The target is a DUF4936 family protein from Niveibacterium, possibly a single domain of it. The site is a helical surface and the strands beside it, and the binder is an antibody Fv, numbered sequentially along each chain. All structures and outcomes are computed, so any change in binding is a prediction rather than a measurement.

Target sequence: MSHLYIYYRIRPGTHETASVLAHAMLASLAQYAGHGRLMRRADDAETWMEVYEDVRSAPALLAAREHAVSSSGFAELIVGGAMHVEHFLPLEAQACA

Starting heavy and light chains: VH: QVQLVQSGAEVKKPGSSVKVSCKASGGTLSKNLISWVRQAPGQGLEWMGWILTNFGILNYAQKFQGRVIITADESSNTAYMELNSLKSEDTAVYYCAKHGYYLDSSDSPELVTWFAIWGQGTMVTVSS VL: DIVLTQTPLSLPVSLGDQASISCRSSQSLLDDDGNNNLHWYLQKPGQSPKLLIYKASDRSSGVPDRFSGSGSGTDFTLKISRVEAEDLGVYFCSQSSKTMQFTFGAGTKLELK

Modelled complex:
């Protein structure tokens, strides 16, 4: 299954609003993934990452998220409006044949 | 101090819909999580969904997905819950609640939330 | 879904007794900042629920200090040091997991013997 990692930097002074809004978006997208959580970079507390694991349809999740970002104005809370999407698949298990 | 005042009691027939309002006074609903919670007679509490007002983001409990519509009108400072295709087991008191929040530090994304302020409840009776 | 199991379901007391109510969660409610996502509400007869305790142990404004919450992770306790008549009613625990899908315990009715 796909895994999506979406990260960005939070504008100074917006942490409370950004936290509430990011958690709300993550929860509203829960139907598209088996697991979702919000994390911060250990060496840069201003960098947050949304983690979506076991994503049933990456295109559907990304489209729904884009709509939520657009309607809420979330991009205004992040540095440069820049959101980085990393789309991963599990590495193939070691073949034992 | 915020108070939540809900619309009055309703008697409904099976198969119909109900729309309950929740108006804030002494403060604003703006940019807040507002939940709806119901309680059947003699039973416990059951969360139905929330809306993050102004941002238009919402989430429903799976049990109510497809039957419940939660909305907010920021200009009137009012949230709404509509429940469709009513059945006798939907007979309950319906509450709105405004969330409280805690963030441990300004650089942490971790959020704790709870039902800080409750409306007085709206009795909805579904009978033939 | 996170299941909250409250015990007892009914707690008969005399006024002045100490009361203790348990809430057990099917999953840990401790977040990465060390906060417990467990809250307590009191519903008095004929009234809406009211917040008593948030984050397992923090009293809401106006709640008397005879109410105390404790516990962490999966096991939580609400204690009333000396029960008064206005404390009678049904106590609910609730959880606020990161998925923002909220659940309640079944309730504990505190009632006179």
């Amino acid at each position: 299954m796909s895994h999506l990692y979406i990260y960005y930097r939070i504008r100074p002074g917006t942490h409370e609003t950004a936290s509430v809004l990011a958690h709300a978006m993550l929860a509203s997208l829960a139907q598209y993934a088996g697991h979702g959580r919000l994390m911060r970079r250990a060496d840069d507390a201003e960098t947050w990452m949304e983690v979506y694991e076991d994503v049933r349809s990456a295109p559907a999740l990304l489209a729904a998220r884009e709509h939520a970002v657009s309607s809420s104005g979330f991009a205004e809370l992040i540095v440069g409006g820049a959101m980085h999407v990393e789309h991963f698949l599990p590495l193939e298990a070691q073949a034992c044949a | 101090q915020v108070q939540l005042v809900q619309s009055g009691a309703e008697v409904k027939k099976p198969g119909s819909s109900v729309k309950v309002s929740c108006k804030a006074s002494g403060g604003t609903l703006s940019k807040n999580l507002i939940s709806w919670v119901r309680q059947a007679p003699g039973q416990g509490l059951e969360w139905m969904g929330w809306i993050l007002t102004n941002f238009g983001i919402l989430n429903y409990a799976q049990k109510f997905q497809g039957r419940v519509i939660i909305t907010a009108d920021e200009s009137s400072n009012t949230a709404y819950m509509e429940l469709n295709s009513l059945k006798s087991e939907d007979t309950a008191v319906y509450y709105c609640a405004k969330h409280g929040y805690y963030l441990d530090s300004s650089d942490s994304p971790e959020l704790v939330t709870w039902f800080a302020i409750w409306g007085q409840g709206t009795m909805v009776t579904v009978s033939s | 879904d996170i299941v909250l199991t409250q015990t007892p379901l009914s707690l008969p007391v005399s006024l002045g007794d100490q009361a203790s109510i348990s809430c057990r969660s099917s999953q840990s409610l401790l977040d990465d900042d060390g906060n417990n996502n467990l809250h307590w509400y009191l519903q008095k007869p004929g009234q809406s629920p009211k917040l008593l305790i948030y984050k397992a142990s923090d009293r809401s404004s106006g709640v008397p200090d005879r109410f105390s919450g404790s516990g962490s992770g999966t096991d939580f306790t609400l204690k009333i040091s000396r029960v008064e008549a206005e404390d009678l009613g049904v106590y609910f625990c609730s959880q606020s997991s990161k998925t923002m899908q909220f659940t309640f315990g079944a309730g504990t009715k505190l009632e006179l013997k």

The target's helical residues include a stretch from His15 to Ser28, plus Ser71 and Ser72, while the strands contribute Arg37 to Arg40 and Trp48. Each mutant is compared with the parent sequence, the best design up to that point.

## Heavy L52I and L111S

Heavy Leu52 rests against target Val20, Leu21 and Ala24, and heavy Leu111 against Val20 and His23. With both replaced, computed binding goes down sharply. The model cannot place the mutant reliably. Isoleucine branches closer to the backbone and serine gives up hydrophobic surface, so either could spoil the fit around Val20.

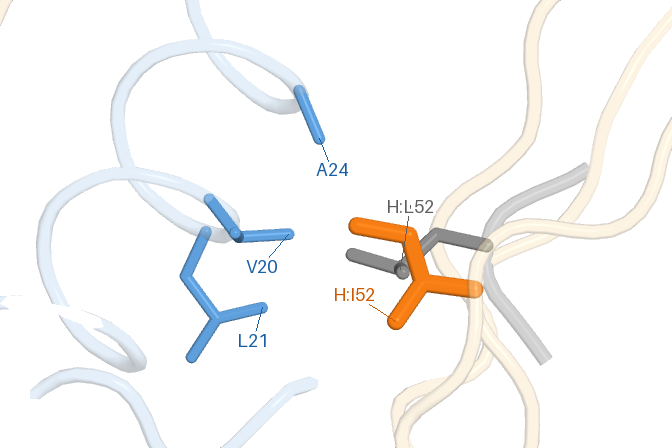
Heavy L52I near Val20, Leu21 and Ala24, with the old side chain gray, the new one orange and target residues blue. Here and below, any dashes link polar atoms that lie close in one sampled model; only those that persist from model to model count as bonds in the text.

## Heavy E110Q and light M100Y

Heavy Glu110 only grazes target Ser19 and His23, while light Met100 lies against His23 and Ala27. The pair is predicted to be neutral. Gln110 meets His23, and Tyr100 reaches Leu26, Ala27 and Ala30 in a shifted pose. Heavy Asn59 and Pro109 gain contacts while heavy Leu103 and Asp107 lose theirs, so the changes may cancel.

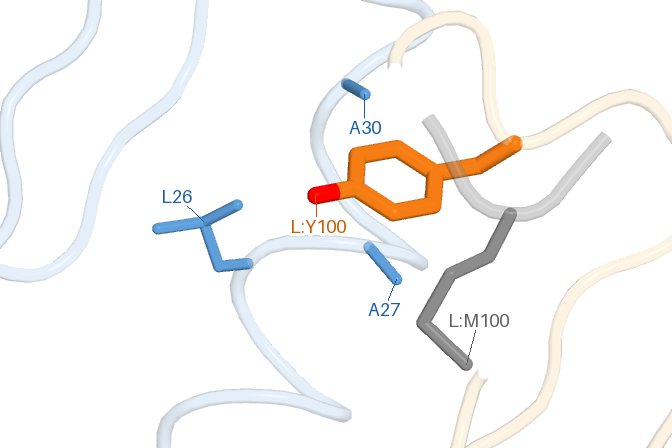
Light M100Y by target Leu26, Ala27 and Ala30, with the old binder overlaid on the new pose.

## Heavy I57L and S106Y

Heavy Ile57 covers target Ala24 and Met25, and heavy Ser106 brushes His15. These mutations are predicted to be tolerated, without gain. Leu57 keeps both contacts and adds Ala68, as suits a similar hydrophobic residue, while Tyr106 finds no lasting partner. Elsewhere, light Met100 leaves Ala27 and heavy Asp107 nears the like-charged target Glu46.

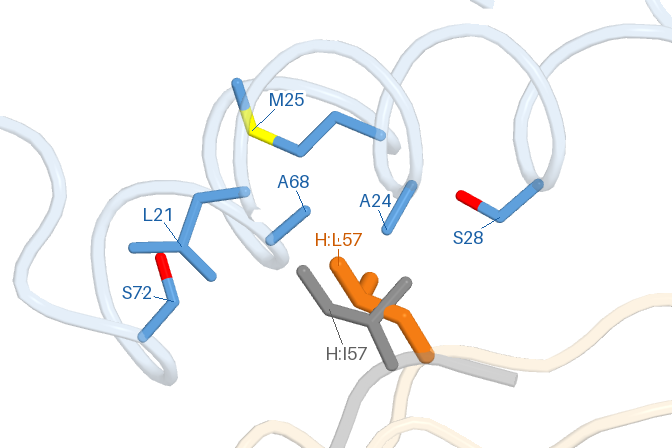
Heavy I57L among target residues including Ala24, Met25 and Ala68.

## Heavy S105I

Heavy Ser105, in CDR-H3, has no persistent contact with the target. Computed binding stays about level with isoleucine. The new residue makes no lasting contact either, so its hydrophobic surface probably has nothing to cover.

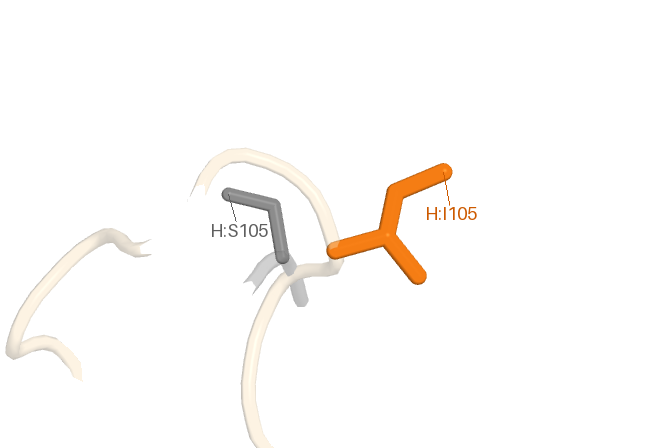
Heavy S105I, with no target residue near enough to draw.

## Heavy W50M and S106T

Heavy Trp50 lies over target Ala24 and Ala27, and heavy Ser106 skims His15. This mutant is far less likely to bind, by the model. Met50 loses hold of the target, while Thr106 skims His15 as before. Losing the broad ring over two small alanines is the likelier cause, though the mutations are not tested separately.

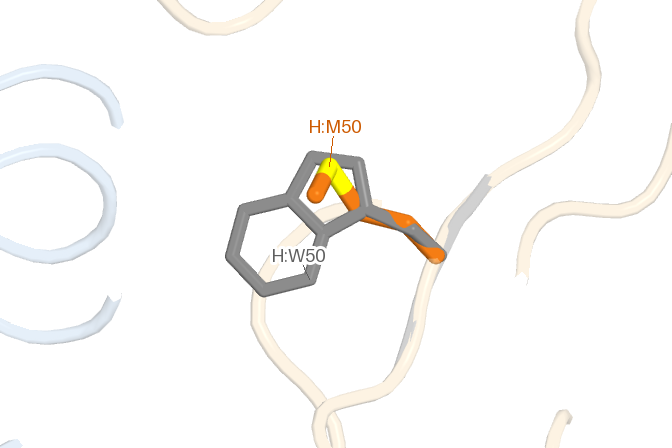
Heavy W50M, with the old binder overlaid on the new pose and no target residue within drawing range.

## Heavy D107Y and light D32G

Heavy Asp107 touches target Ala45, and light Asp32 forms a salt bridge with Arg37. Together the mutations are predicted to be neutral. Tyr107 spreads over His15, Ala45 and Glu46 and makes a backbone hydrogen bond with Trp48. The salt bridge disappears with Gly32, and heavy Leu103 leaves Ser19. The new contacts may offset those losses, or neither may matter much.

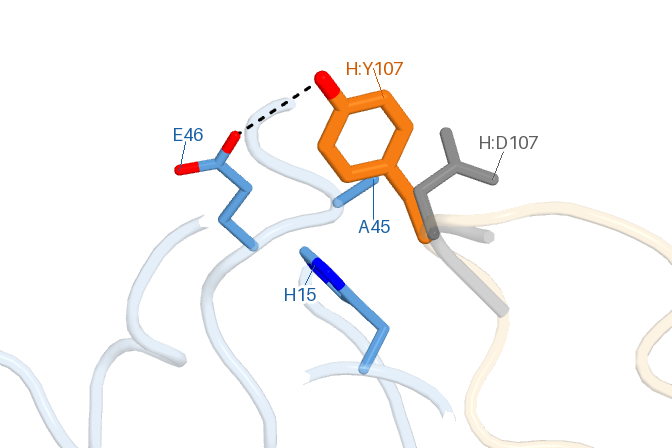
Heavy D107Y beside target His15, Ala45 and Glu46.

## Heavy D107V and light M100Y

Here heavy Asp107, next to target Ala45, changes along with light Met100, next to His23 and Ala27. The mutant is on a par with the parent sequence by the score. Val107 retains Ala45, and Tyr100 keeps both of methionine's partners while hydrogen bonding to His23. Both positions seem accommodating, and an extra hydrogen bond need not bring a predicted gain.

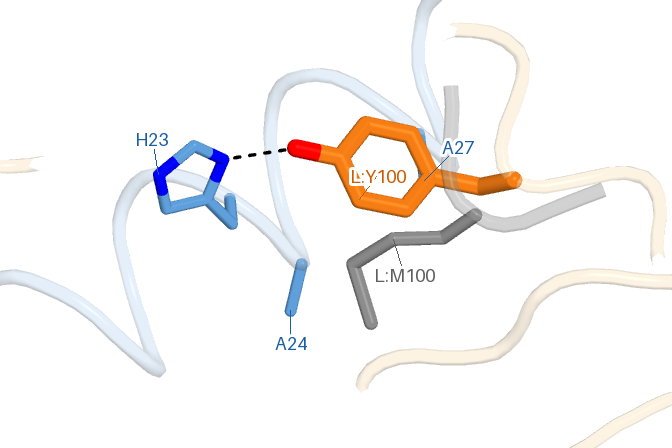
Light M100Y facing target His23, Ala24 and Ala27.

## Heavy F55Y and D107L

Heavy Phe55 sits against target Leu21 and Ser72, and heavy Asp107 against Ala45. The combination is predicted to be advantageous and becomes the parent sequence. Tyr55 preserves the ring's contacts, and Leu107 touches His15 as well as Ala45. The added hydroxyl may suit a serine-rich edge, or leucine may sit more comfortably than a charge beside Ala45, but neither mutation can be credited alone.

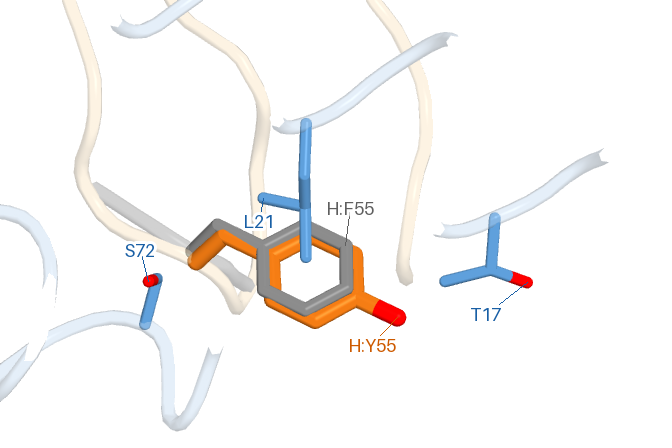
Heavy F55Y near target Thr17, Leu21 and Ser72.

## Heavy L111A

In the new parent sequence, heavy Leu111 leans on target His23. Shortening it to alanine is predicted to be strongly deleterious. Ala111 still reaches His23, but heavy Tyr101 loses a hydrogen bond to Glu16. Leucine's bulk probably fills space against the helix and supports CDR-H3, which would also fit the earlier loss with the mutant containing serine here.

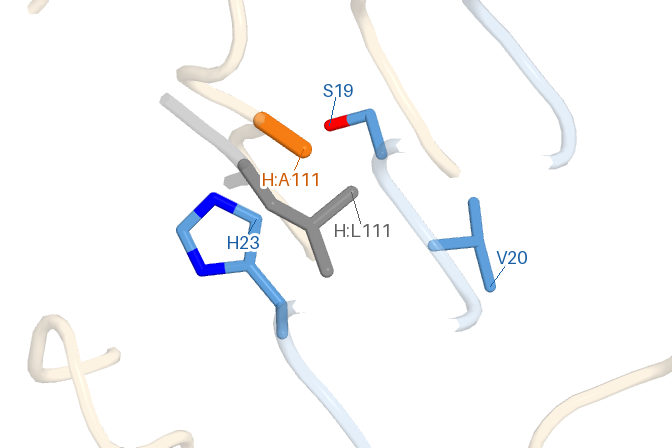
Heavy L111A opposite target Ser19, Val20 and His23.

## Heavy E110H

Heavy Glu110 makes only glancing contact with target Ser19 and His23. The histidine mutant is far inferior by the score, and no dependable complex emerges. The original contacts do not explain so large an effect, although a rigid ring may fit poorly where flexible glutamate and glutamine are accepted.

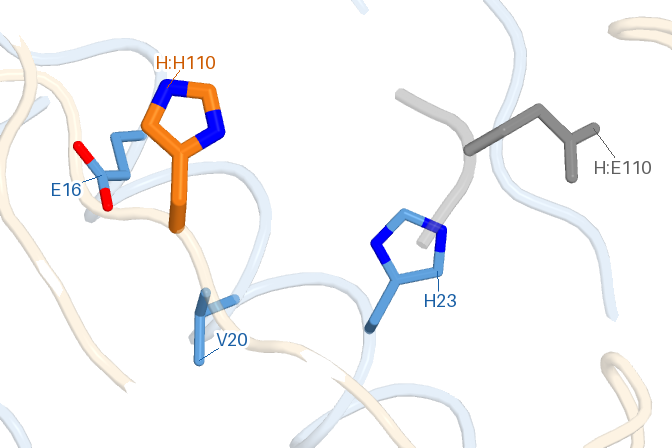
Heavy E110H overlaid on the earlier design's pose, near target Glu16, Val20 and His23.

## Heavy L103V

Heavy Leu103 contacts target Glu16 and Ser19. With valine, computed binding goes up, and the mutation is carried forward. Val103 keeps both partners, and heavy Leu111 regains contact with Val20. The shorter side chain may let the loop settle more snugly against the helix.

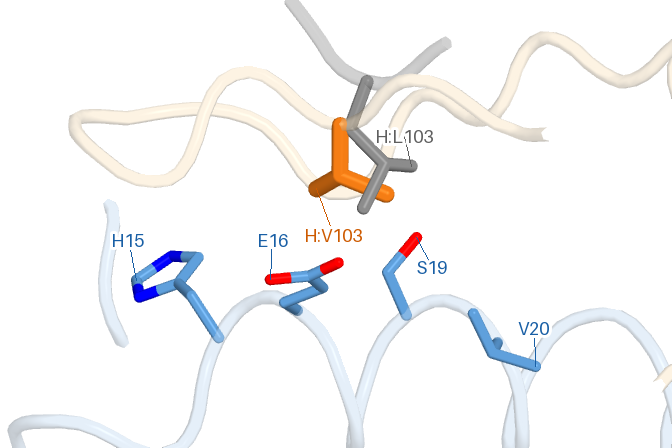
Heavy L103V alongside target His15, Glu16, Ser19 and Val20.

## Heavy W50R and Y55D

Heavy Trp50 covers target Ala24 and Ala27, while heavy Tyr55 meets Leu21 and Ser72 and has a backbone hydrogen bond with Ser71. Replacing both is predicted to be severely damaging. The model finds no convincing placement for the binder. Two rings give way to charges on a largely nonpolar surface, which probably sacrifices packing and leaves the charges without partners.

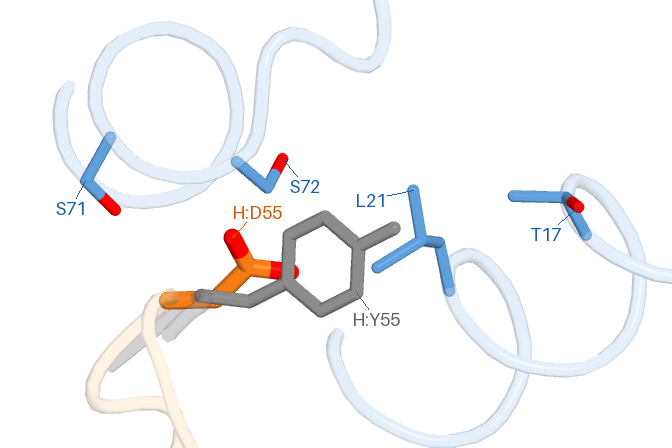
Heavy Y55D overlaid on the earlier design's pose, near target Thr17, Leu21, Ser71 and Ser72.

## Heavy E110R

Heavy Glu110, at the fringe of target Ser19 and His23, now becomes arginine. By the model, this mutant is much less likely to bind, and its position on the target is unresolved. Because glutamine is tolerated in an earlier pair, the negative charge alone is unlikely to be the explanation. Arginine and histidine may instead crowd the loop or disturb its shape.

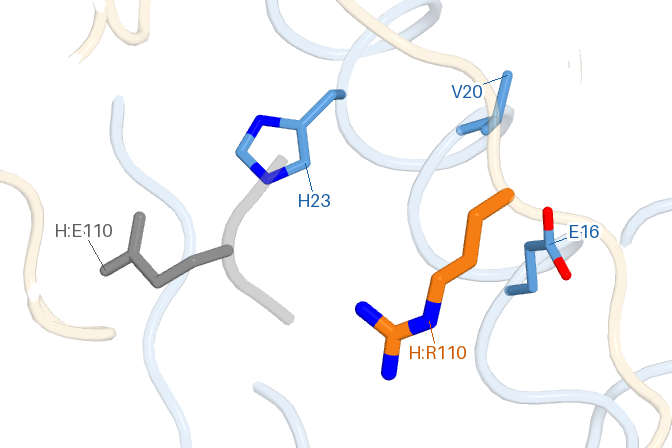
Heavy E110R overlaid on the earlier design's pose, by target Glu16, Val20 and His23.

## Heavy S105K and L107D

In this parent sequence, heavy Ser105 has a backbone hydrogen bond with target His15, and heavy Leu107 touches Ala45. Computed binding goes down steeply with the two mutations. The restored Asp107 forms a salt bridge with Arg40, but Lys105 makes no stable contact and the pose moves. Heavy Ile57, Asn59 and Leu111 gain contacts, while heavy Tyr101, Val103 and Pro109 lose Glu16, Ser19 and Leu38, respectively. The salt bridge apparently cannot make up for the displaced loop, though which mutation moves it is unclear.

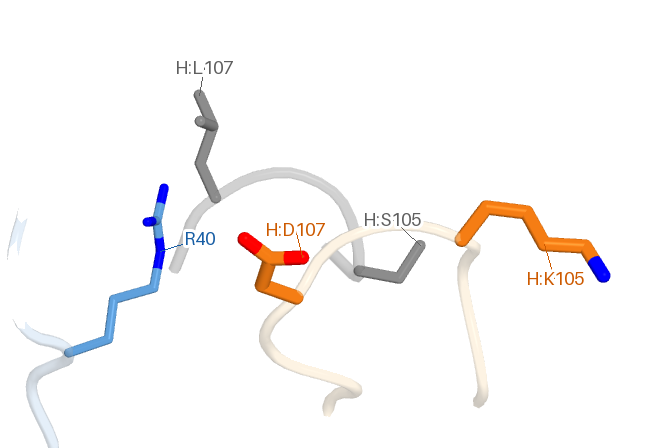
Heavy L107D and S105K with target Arg40, the old binder overlaid on the new pose.

## Heavy L107P and light D33N

Heavy Leu107 borders target Ala45, whereas light Asp33 has no regular partner on the target. The mutant is superior by the score, and both mutations are kept. Pro107 makes a backbone hydrogen bond with Arg40, and Asn33 stays out of steady contact. Heavy Pro109 gains Met39 but loses its backbone hydrogen bond with Ser19, and light Asp32 recovers its salt bridge with Arg37. Proline may stiffen the loop in a useful shape, although removing the charge next to Asp32 could also contribute.

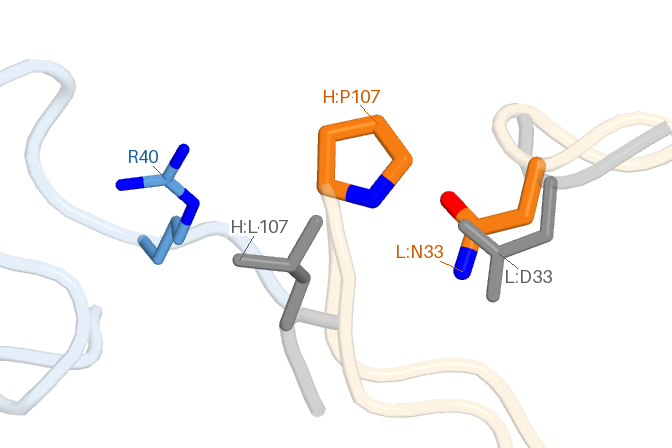
Heavy L107P and light D33N with target Arg40, the old binder overlaid on the new pose.

## The resulting design and what the target favors

The best design carries heavy F55Y, L103V and L107P with light D33N. It is predicted to be far superior to the starting sequence, and its interface is modelled with confidence.

Final heavy and light chains: VH: QVQLVQSGAEVKKPGSSVKVSCKASGGTLSKNLISWVRQAPGQGLEWMGWILTNYGILNYAQKFQGRVIITADESSNTAYMELNSLKSEDTAVYYCAKHGYYVDSSPSPELVTWFAIWGQGTMVTVSS VL: DIVLTQTPLSLPVSLGDQASISCRSSQSLLDDNGNNNLHWYLQKPGQSPKLLIYKASDRSSGVPDRFSGSGSGTDFTLKISRVEAEDLGVYFCSQSSKTMQFTFGAGTKLELK

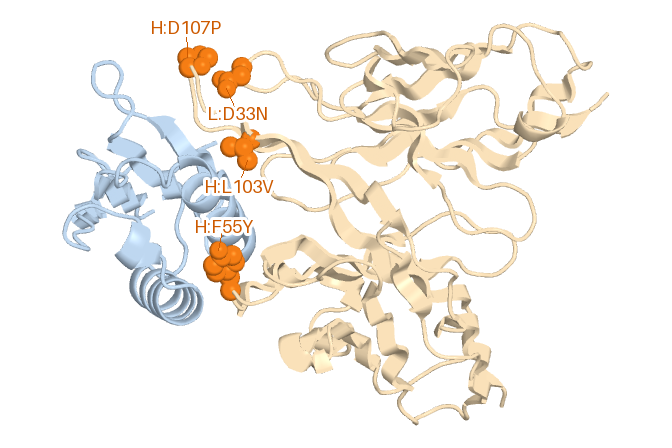
The final complex, with the target pale blue, the binder pale orange and side chains that differ from the start as orange spheres.

The predictions favor hydrophobic coverage of the target helix from Val20 to Ala27. On the heavy chain, that means keeping aromatic rings at Trp50 and Tyr55, aliphatic side chains at 52 and 57, and Tyr101 against Val20. Single mutations give the clearest guidance: leucine's bulk is preferred to alanine at heavy 111, and compact valine to leucine at heavy 103.

Toward the strands, heavy Pro109 lies against target Leu38 through Arg40 and Trp48, though it is never varied. Heavy 107 accepts several uncharged residues, with proline in the best combination. Light 100 takes methionine or tyrosine, and the salt bridge from light Asp32 to target Arg37 can be lost without net cost, at least alongside heavy D107Y.

The predictions argue against shrinking heavy Leu111, replacing the CDR-H2 rings with charges, or putting histidine or arginine at heavy 110, where glutamate or glutamine is the safer choice. They also disfavor a new salt bridge that comes at the expense of CDR-H3's fit.